Designing a nanobody against a ricin B lectin domain

The target is a ricin B lectin domain-containing protein from Nonomuraea: MSKPKTCLNAISASLVFFAPLPATFAEHNHLSGPITWIQHKSTGRPVVVERSGFCTPTYPDCLKGRGILLSSFAARPSAEVFQVVDAPAPNAIQIRLILPDSPKQFCLDVAGFRTDAGAPVILWECHTGTNQQWRIEEYYKGPNEGIRRLVGVGSDKCLDVRNPSGGIFFPPPDNASIQIWHCFPDRESVWWRHNQDFTFKF

The starting binder is a nanobody, numbered sequentially along its chain: DVQLVESGGGVVQPGGSLRLSCVASGYIFNLYEMGWYRQAPGKEREKVAHIARLFPPTYADSAKGRFTISRDESKNTVYLQMNSLRPEDTAAYYCRARNLVTKVNYWGQGTLVTVSS

This is the structural model for those sequences.
Amino acid sequence: MSKPKTCLNAISASLVFFAPLPATFAEHNHLSGPITWIQHKSTGRPVVVERSGFCTPTYPDCLKGRGILLSSFAARPSAEVFQVVDAPAPNAIQIRLILPDSPKQFCLDVAGFRTDAGAPVILWECHTGTNQQWRIEEYYKGPNEGIRRLVGVGSDKCLDVRNPSGGIFFPPPDNASIQIWHCFPDRESVWWRHNQDFTFKF
Amino acid sequence: DVQLVESGGGVVQPGGSLRLSCVASGYIFNLYEMGWYRQAPGKEREKVAHIARLFPPTYADSAKGRFTISRDESKNTVYLQMNSLRPEDTAAYYCRARNLVTKVNYWGQGTLVTVSS
Repeated sequence: MSKPKTCLNAISASLVFFAPLPATFAEHNHLSGPITWIQHKSTGRPVVVERSGFCTPTYPDCLKGRGILLSSFAARPSAEVFQVVDAPAPNAIQIRLILPDSPKQFCLDVAGFRTDAGAPVILWECHTGTNQQWRIEEYYKGPNEGIRRLVGVGSDKCLDVRNPSGGIFFPPPDNASIQIWHCFPDRESVWWRHNQDFTFKF
Repeated sequence: DVQLVESGGGVVQPGGSLRLSCVASGYIFNLYEMGWYRQAPGKEREKVAHIARLFPPTYADSAKGRFTISRDESKNTVYLQMNSLRPEDTAAYYCRARNLVTKVNYWGQGTLVTVSS
């Protein structure tokens, strides 16, 4: 069953998304939203899932709780592939990991329903909680069009690459953690703002 | 579209080893589950091994402990290292790429492995 296009209204006019059904029980071709990989704008490094432990496609519970990281490399082959789908909150989305035939679906999740700055973003089984729901903001025009920020519905905080040194001159450390943090108000005057700037790639 | 080219097949004695290679075209390697399948004369094609991002490789029971699938993302290549080969491993071996989104399968032309005295 296809979801309404509510998510499309939250995204600026430059991008069109499609949305449907919980993927764990989806039958054929129920991919409703864009398929994407997500890159940190200033470094080109993609958002990835922590590689650890043993998993199988038929018993994917080993993926629950894995950290979401910024790859050490700006190499496309290391990127995870996600699907953007409509979420229950108005103008909100879930960011769903694409997996081989898995009985479960996994989403970007703010750990423990935390709302405090520094709370880690992890991979968790998709559910309807607001800690898995995001709104896309696109602030830039002209040459920066398409740079996006993700704001957590439950926290009102931004997806953020943990980079305590900050700024364009101090790139995030290798395998930097992805967290939520206070959304920076002015992109041009705050060098830490780049930690919250992402592009969606196909 | 993905194009797949297998190589490394040949004739080998029982107990021997072969390394199969499958070179894939494409930039979005992580969008695909890669695998090796085989088909012996008179038999149905069967899974040998699968590999995708995030999960450990999986193997058919007949391959466990003897075969190893691996990926070299920089070369867009998937390998099947086959050790302790037996006559029943004689088959045409096929590389498969399955698009995780569209579910479309792409197959190579196959490479022949013969295990005989």

All structures and binding outcomes here are computed predictions, not measurements.

What does L31W do in the binder's CDR1? The model cannot place the starting design reliably, so L31 has no known partners.

Prediction: Binding is weaker in the model. The variant also lacks a reliable position, leaving no contacts to explain why.

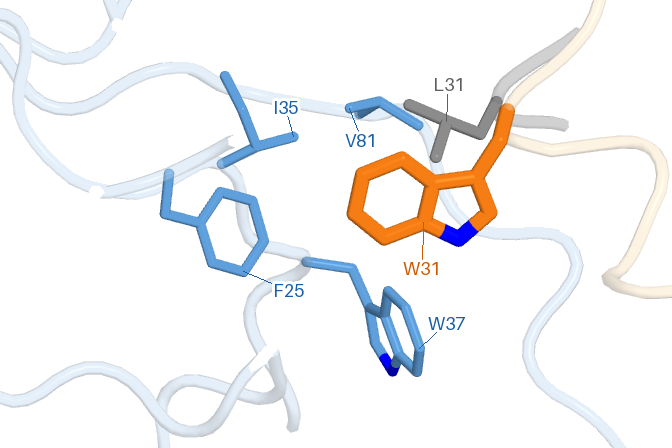
L31W near target I35, W37 and V81, with the old side chain gray, the new one orange and target residues blue. Here and below, any dashes link polar atoms that lie close in one sampled model; the text goes by what most predictions agree on, which may be fewer bonds.

What about E33D/R53P/L100Q, one replacement in each CDR, again at positions without known partners?

Prediction: Computed binding goes down. No dependable complex emerges, and the three effects cannot be separated.

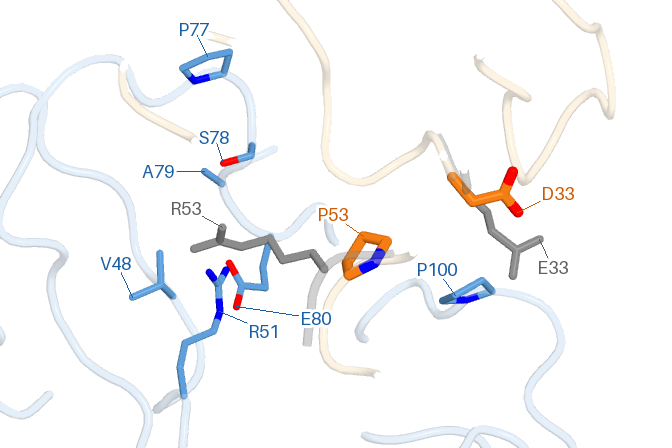
R53P and E33D near target R51, E80 and P100.

How does V101Y fare, putting an aromatic ring in place of a CDR3 valine with no established contacts?

Prediction: The replacement is predicted to be neutral. The binder's placement stays uncertain, and the starting design remains the current lead.

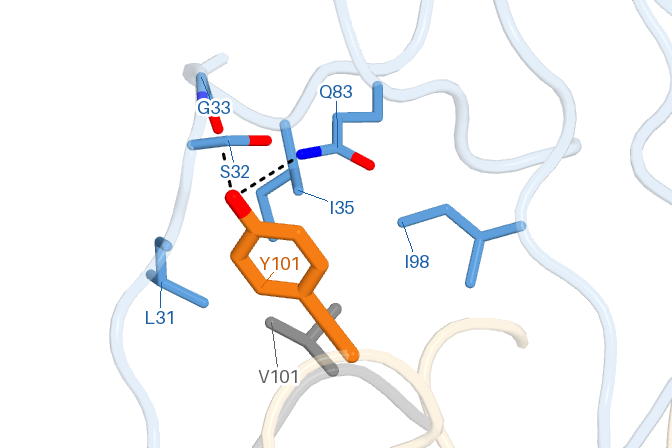
V101Y near target I35, Q83 and I98.

Does L54I matter? It moves a side-chain branch in CDR2, where the leucine's partners are unknown.

Prediction: Computed binding is about the same, and the replacement is not kept. The model does now seat I54 against target V49, L63 and L99, suggesting a hydrophobic patch there.

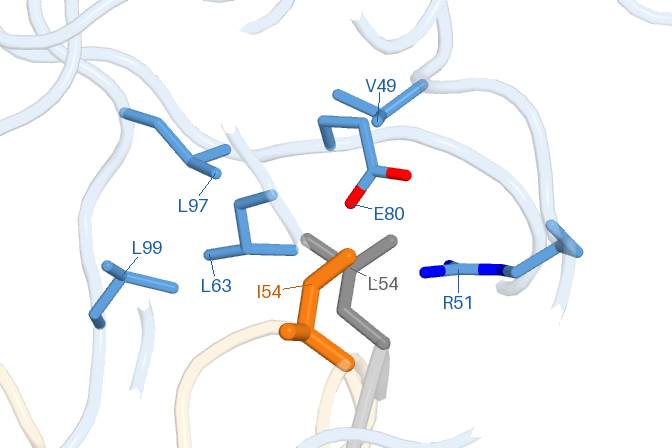
L54I near target V49, L63 and L99.

What happens with I28Y/R53T, in CDR1 and CDR2? Neither original residue has a defined contact.

Prediction: Predicted binding is stronger, and this variant becomes the current lead. Y28 lies against target W37, R76 and F202 and hydrogen-bonds to the backbone of F202, while T53 hydrogen-bonds to target E80. Tyrosine plausibly suits these aromatic neighbors, and losing arginine may ease repulsion from target R51, but neither replacement is tested alone.

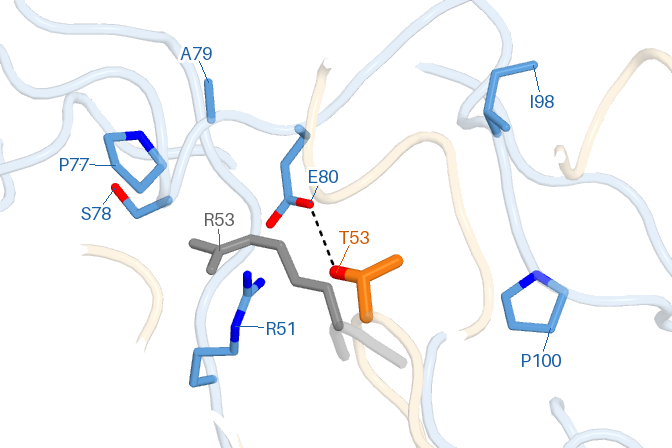
R53T near target R51, A79 and E80.

What if L100R puts a charge into CDR3, where the leucine rests on target I98, L99 and P100?

Prediction: The result is a large predicted loss, with no reliable complex. A long, charged side chain probably fits poorly against this nonpolar stretch.

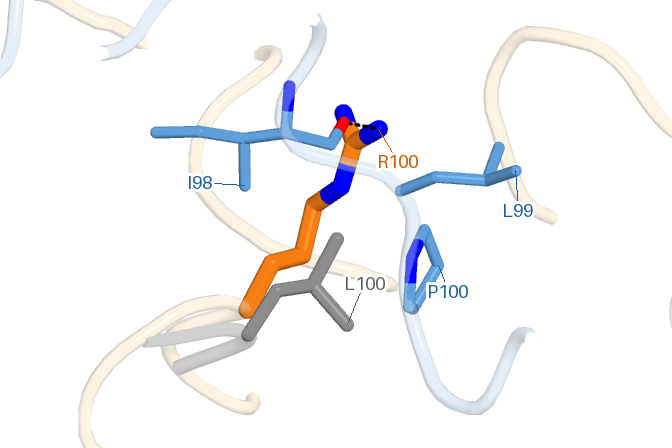
L100R near target I98, L99 and P100.

How about Y28N/T53P? Y28 touches target W37, R76 and F202, and T53 hydrogen-bonds to target E80.

Prediction: This variant is less likely to bind, by the model, and its placement becomes uncertain. Asparagine lacks the ring and proline the hydroxyl, so either could be responsible.

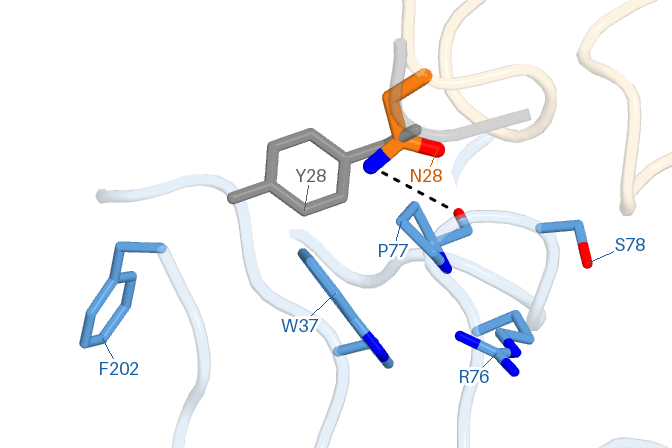
Y28N near target W37, R76 and F202.

What does L31T/L54I do? Binder L31 touches target V81, and binder L54 sits among target V49, R51, L97 and L99.

Prediction: Computed binding goes down sharply, and the model no longer settles on a complex. L54I was neutral earlier, which casts suspicion on the smaller, polar T31, but that comparison used a different lead.

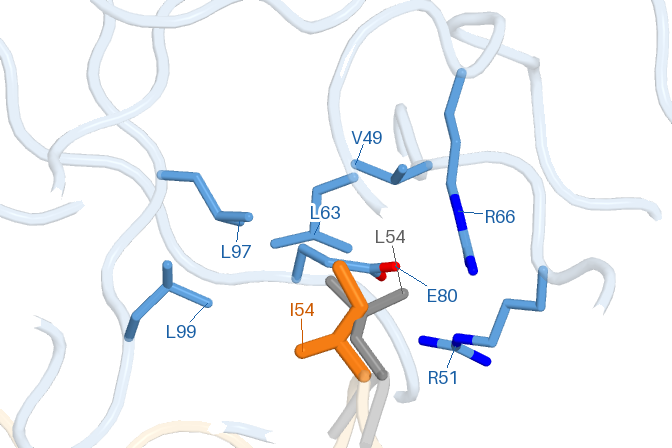
L54I near target V49, R51, L97 and L99.

What follows from N30I/L31M/F55I? N30 hydrogen-bonds to the backbone of target A79, L31 touches target V81, and binder F55 spans target C55, T56, P57, P60, L63, L99 and P100.

Prediction: Predicted binding is much weaker, without a dependable position. Isoleucine's side chain cannot make N30's hydrogen bond and may fill the pocket around binder position 55 poorly, though the blame cannot be divided.

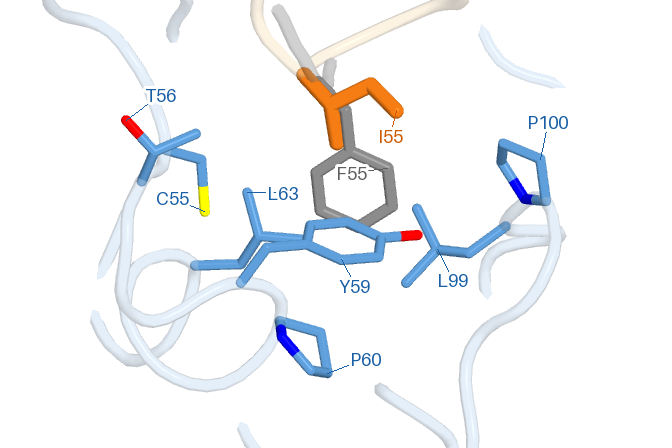
F55I near target C55, P60, L63 and L99.

And F29I/L31R, both in CDR1? F29 only grazes target P77, while L31 meets target V81.

Prediction: The pair is predicted to be strongly deleterious, and the contacts can no longer be trusted. A charge beside valine may be costly, or F29 may be needed to shape the loop.

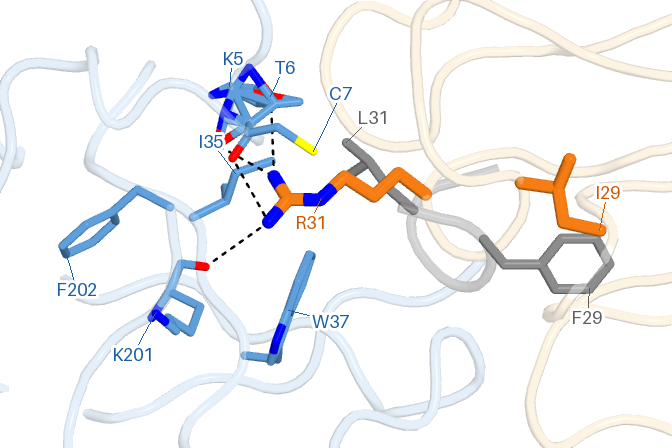
L31R and F29I near target I35, W37 and F202.

What comes of P56A in CDR2, where the proline leans on target C55?

Prediction: This is a predicted gain, and the variant becomes the current lead. A56 touches target F54, and the backbones of both binder A56 and binder L54 hydrogen-bond with the backbone of target C55. Alanine has the backbone NH that proline lacks and is less constrained, which probably helps the two loops pair.

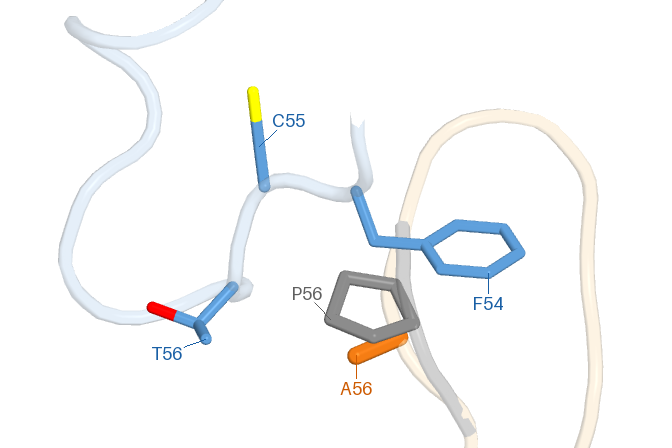
P56A near target F54, C55 and T56.

What does L100G do, removing the side chain that rests on target I98, L99 and P100?

Prediction: Computed binding goes up greatly, giving a new current lead. G100 only brushes target P100, and CDR2 loses a few contacts, including L54's backbone hydrogen bond. Binder Y28, however, gains target I35, T36 and V81. The leucine may have been propping the binder away from a better fit, so a residue that makes contacts is not necessarily helping.

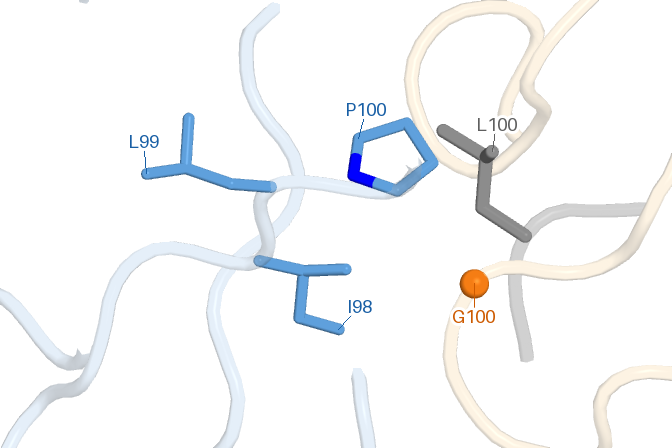
L100G near target I98, L99 and P100.

How does H50N/F55L fare in CDR2? H50 has no lasting target contact, while binder F55 touches target C55, T56, P57, P60, L63, L99, D101 and S102.

Prediction: Binding is predicted to be weaker. N50 also stays clear of the target, and L55 retains only target C55, P57, L99 and D101. Other contacts shift, with binder A52 leaving target D101 and T53 losing a hydrogen bond to target R51. In this setting, leucine seems to sit less fully in the pocket.

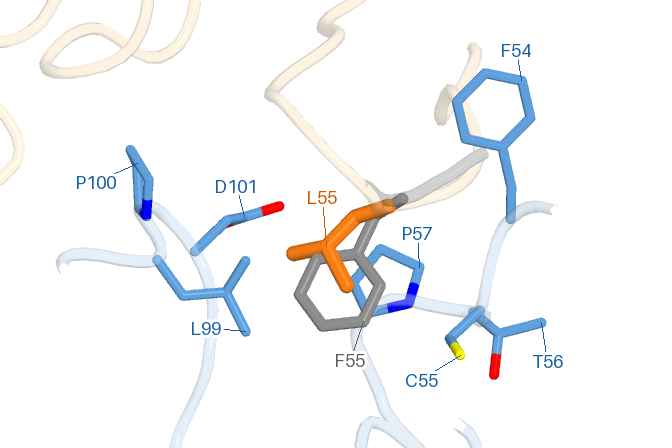
F55L near target C55, P57, L99 and D101.

What about E33D/F55W? Binder E33 touches target P100 and D101, close to the latter's like charge, and binder F55 occupies the pocket lined by target P57, P60, L63 and L99.

Prediction: A large predicted loss follows. D33 no longer touches target D101, yet its charge stays nearby. W55 keeps most pocket contacts and adds a hydrogen bond to the backbone of target P100, while binder A52 loses target D101. These contacts do not explain so large a drop.

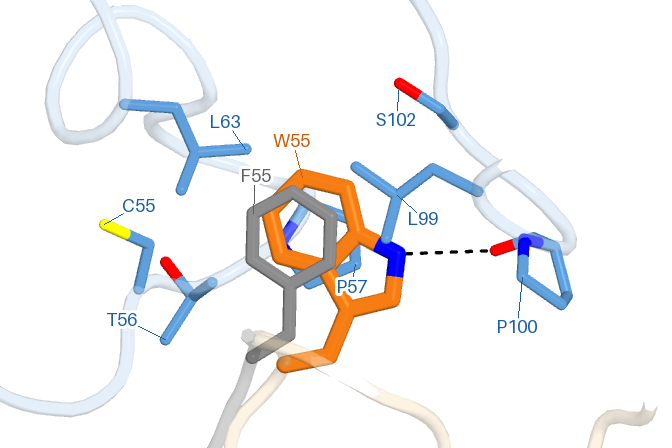
F55W near target P57, L63, L99 and P100.

What happens with T53K/F55I/G100I? T53 hydrogen-bonds to target R51, binder F55 fills its pocket, and G100 skims target P100.

Prediction: The variant is far less likely to bind, by the model, which cannot position it reliably. Lysine may repel target R51, isoleucine may suit the pocket poorly, and bulk returns to binder position 100. Any of these could contribute.

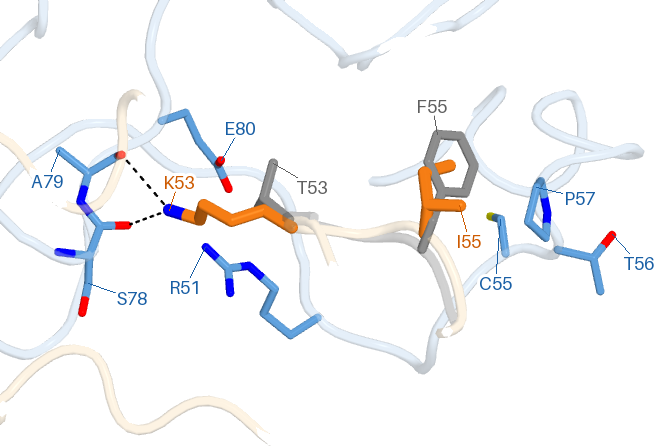
F55I and T53K near target R51, C55, P57 and E80.

Does F29P matter, given that this CDR1 phenylalanine now has no lasting contact with the target?

Prediction: Predicted binding is much weaker. P29 makes no steady contact either, but its neighbor Y28 loses target I35, T36 and W37. Proline probably distorts the loop or removes support that the phenylalanine gave it.

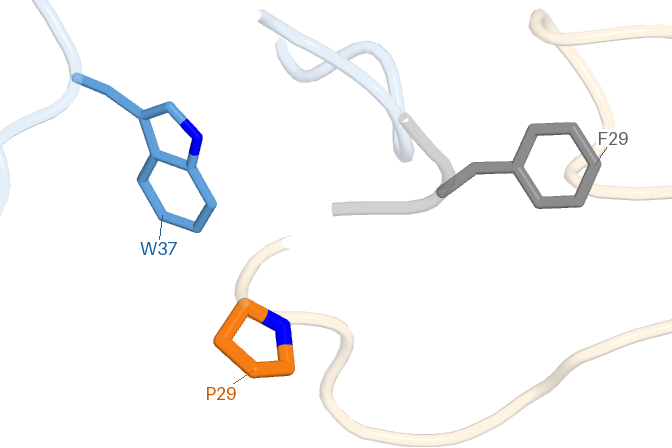
F29P near target W37, with the old binder laid onto the new pose.

What does H50N/A52G/F55L do in CDR2? H50 stays off the target, A52 touches target P100 and D101, and binder F55 reaches across the pocket from target C55 to L99.

Prediction: Computed binding goes up, and this variant becomes the current lead. G52 hydrogen-bonds through its backbone to target D101, and L55 reaches target T56, P60 and L63, which it missed before. T53 exchanges its hydrogen bond to target R51 for contact with target P100, and N50 still has no steady partner. Only A52G separates this variant from the weaker H50N/F55L, so glycine makes the difference in this background, probably by letting the loop settle closer.

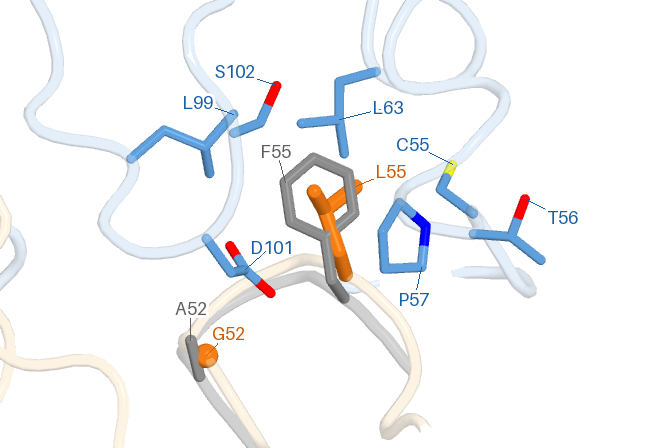
F55L and A52G near target P57, L63, L99 and D101.

The best design overall carries I28Y/H50N/A52G/R53T/F55L/P56A/L100G, with a confidently modelled interface and far stronger predicted binding than the start: DVQLVESGGGVVQPGGSLRLSCVASGYYFNLYEMGWYRQAPGKEREKVANIGTLLAPTYADSAKGRFTISRDESKNTVYLQMNSLRPEDTAAYYCRARNGVTKVNYWGQGTLVTVSS

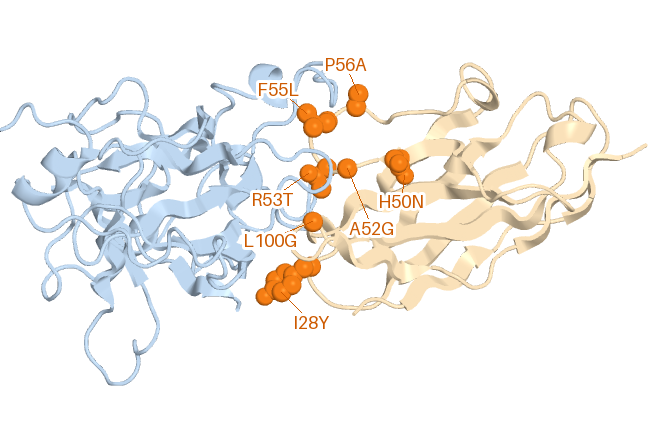
The final complex, with the target pale blue, the binder pale orange and side chains that differ from the start as orange spheres.

What, then, does this target want? In CDR1, the predictions favor tyrosine at position 28, covering target I35, T36, W37 and V81 and hydrogen-bonding to the backbone of target K201. Binder F29 appears to support it, N30 hydrogen-bonds to the backbone of target A79, and L31 meets target I35.

In CDR2, they favor hydrophobic side chains at 54 and 55: leucine at 54 against target V49, L63 and L99, and at 55 phenylalanine, or leucine when paired with G52, in the pocket around target P57, P60 and L63. Small residues flank them, with G52 bonding to target D101, T53 against target P100 and A56 pairing with the backbone of target C55. Elsewhere, glycine is favored at binder position 100, binder V101 touches target I98, and framework E73 forms a salt bridge with target R51, although that position was never varied.

The predictions argue against proline at binder positions 29 and 56 and against bulk or charge at 100. Every variant that replaces L31, or puts isoleucine or tryptophan at 55, also loses predicted binding, though most of that evidence comes from combined replacements.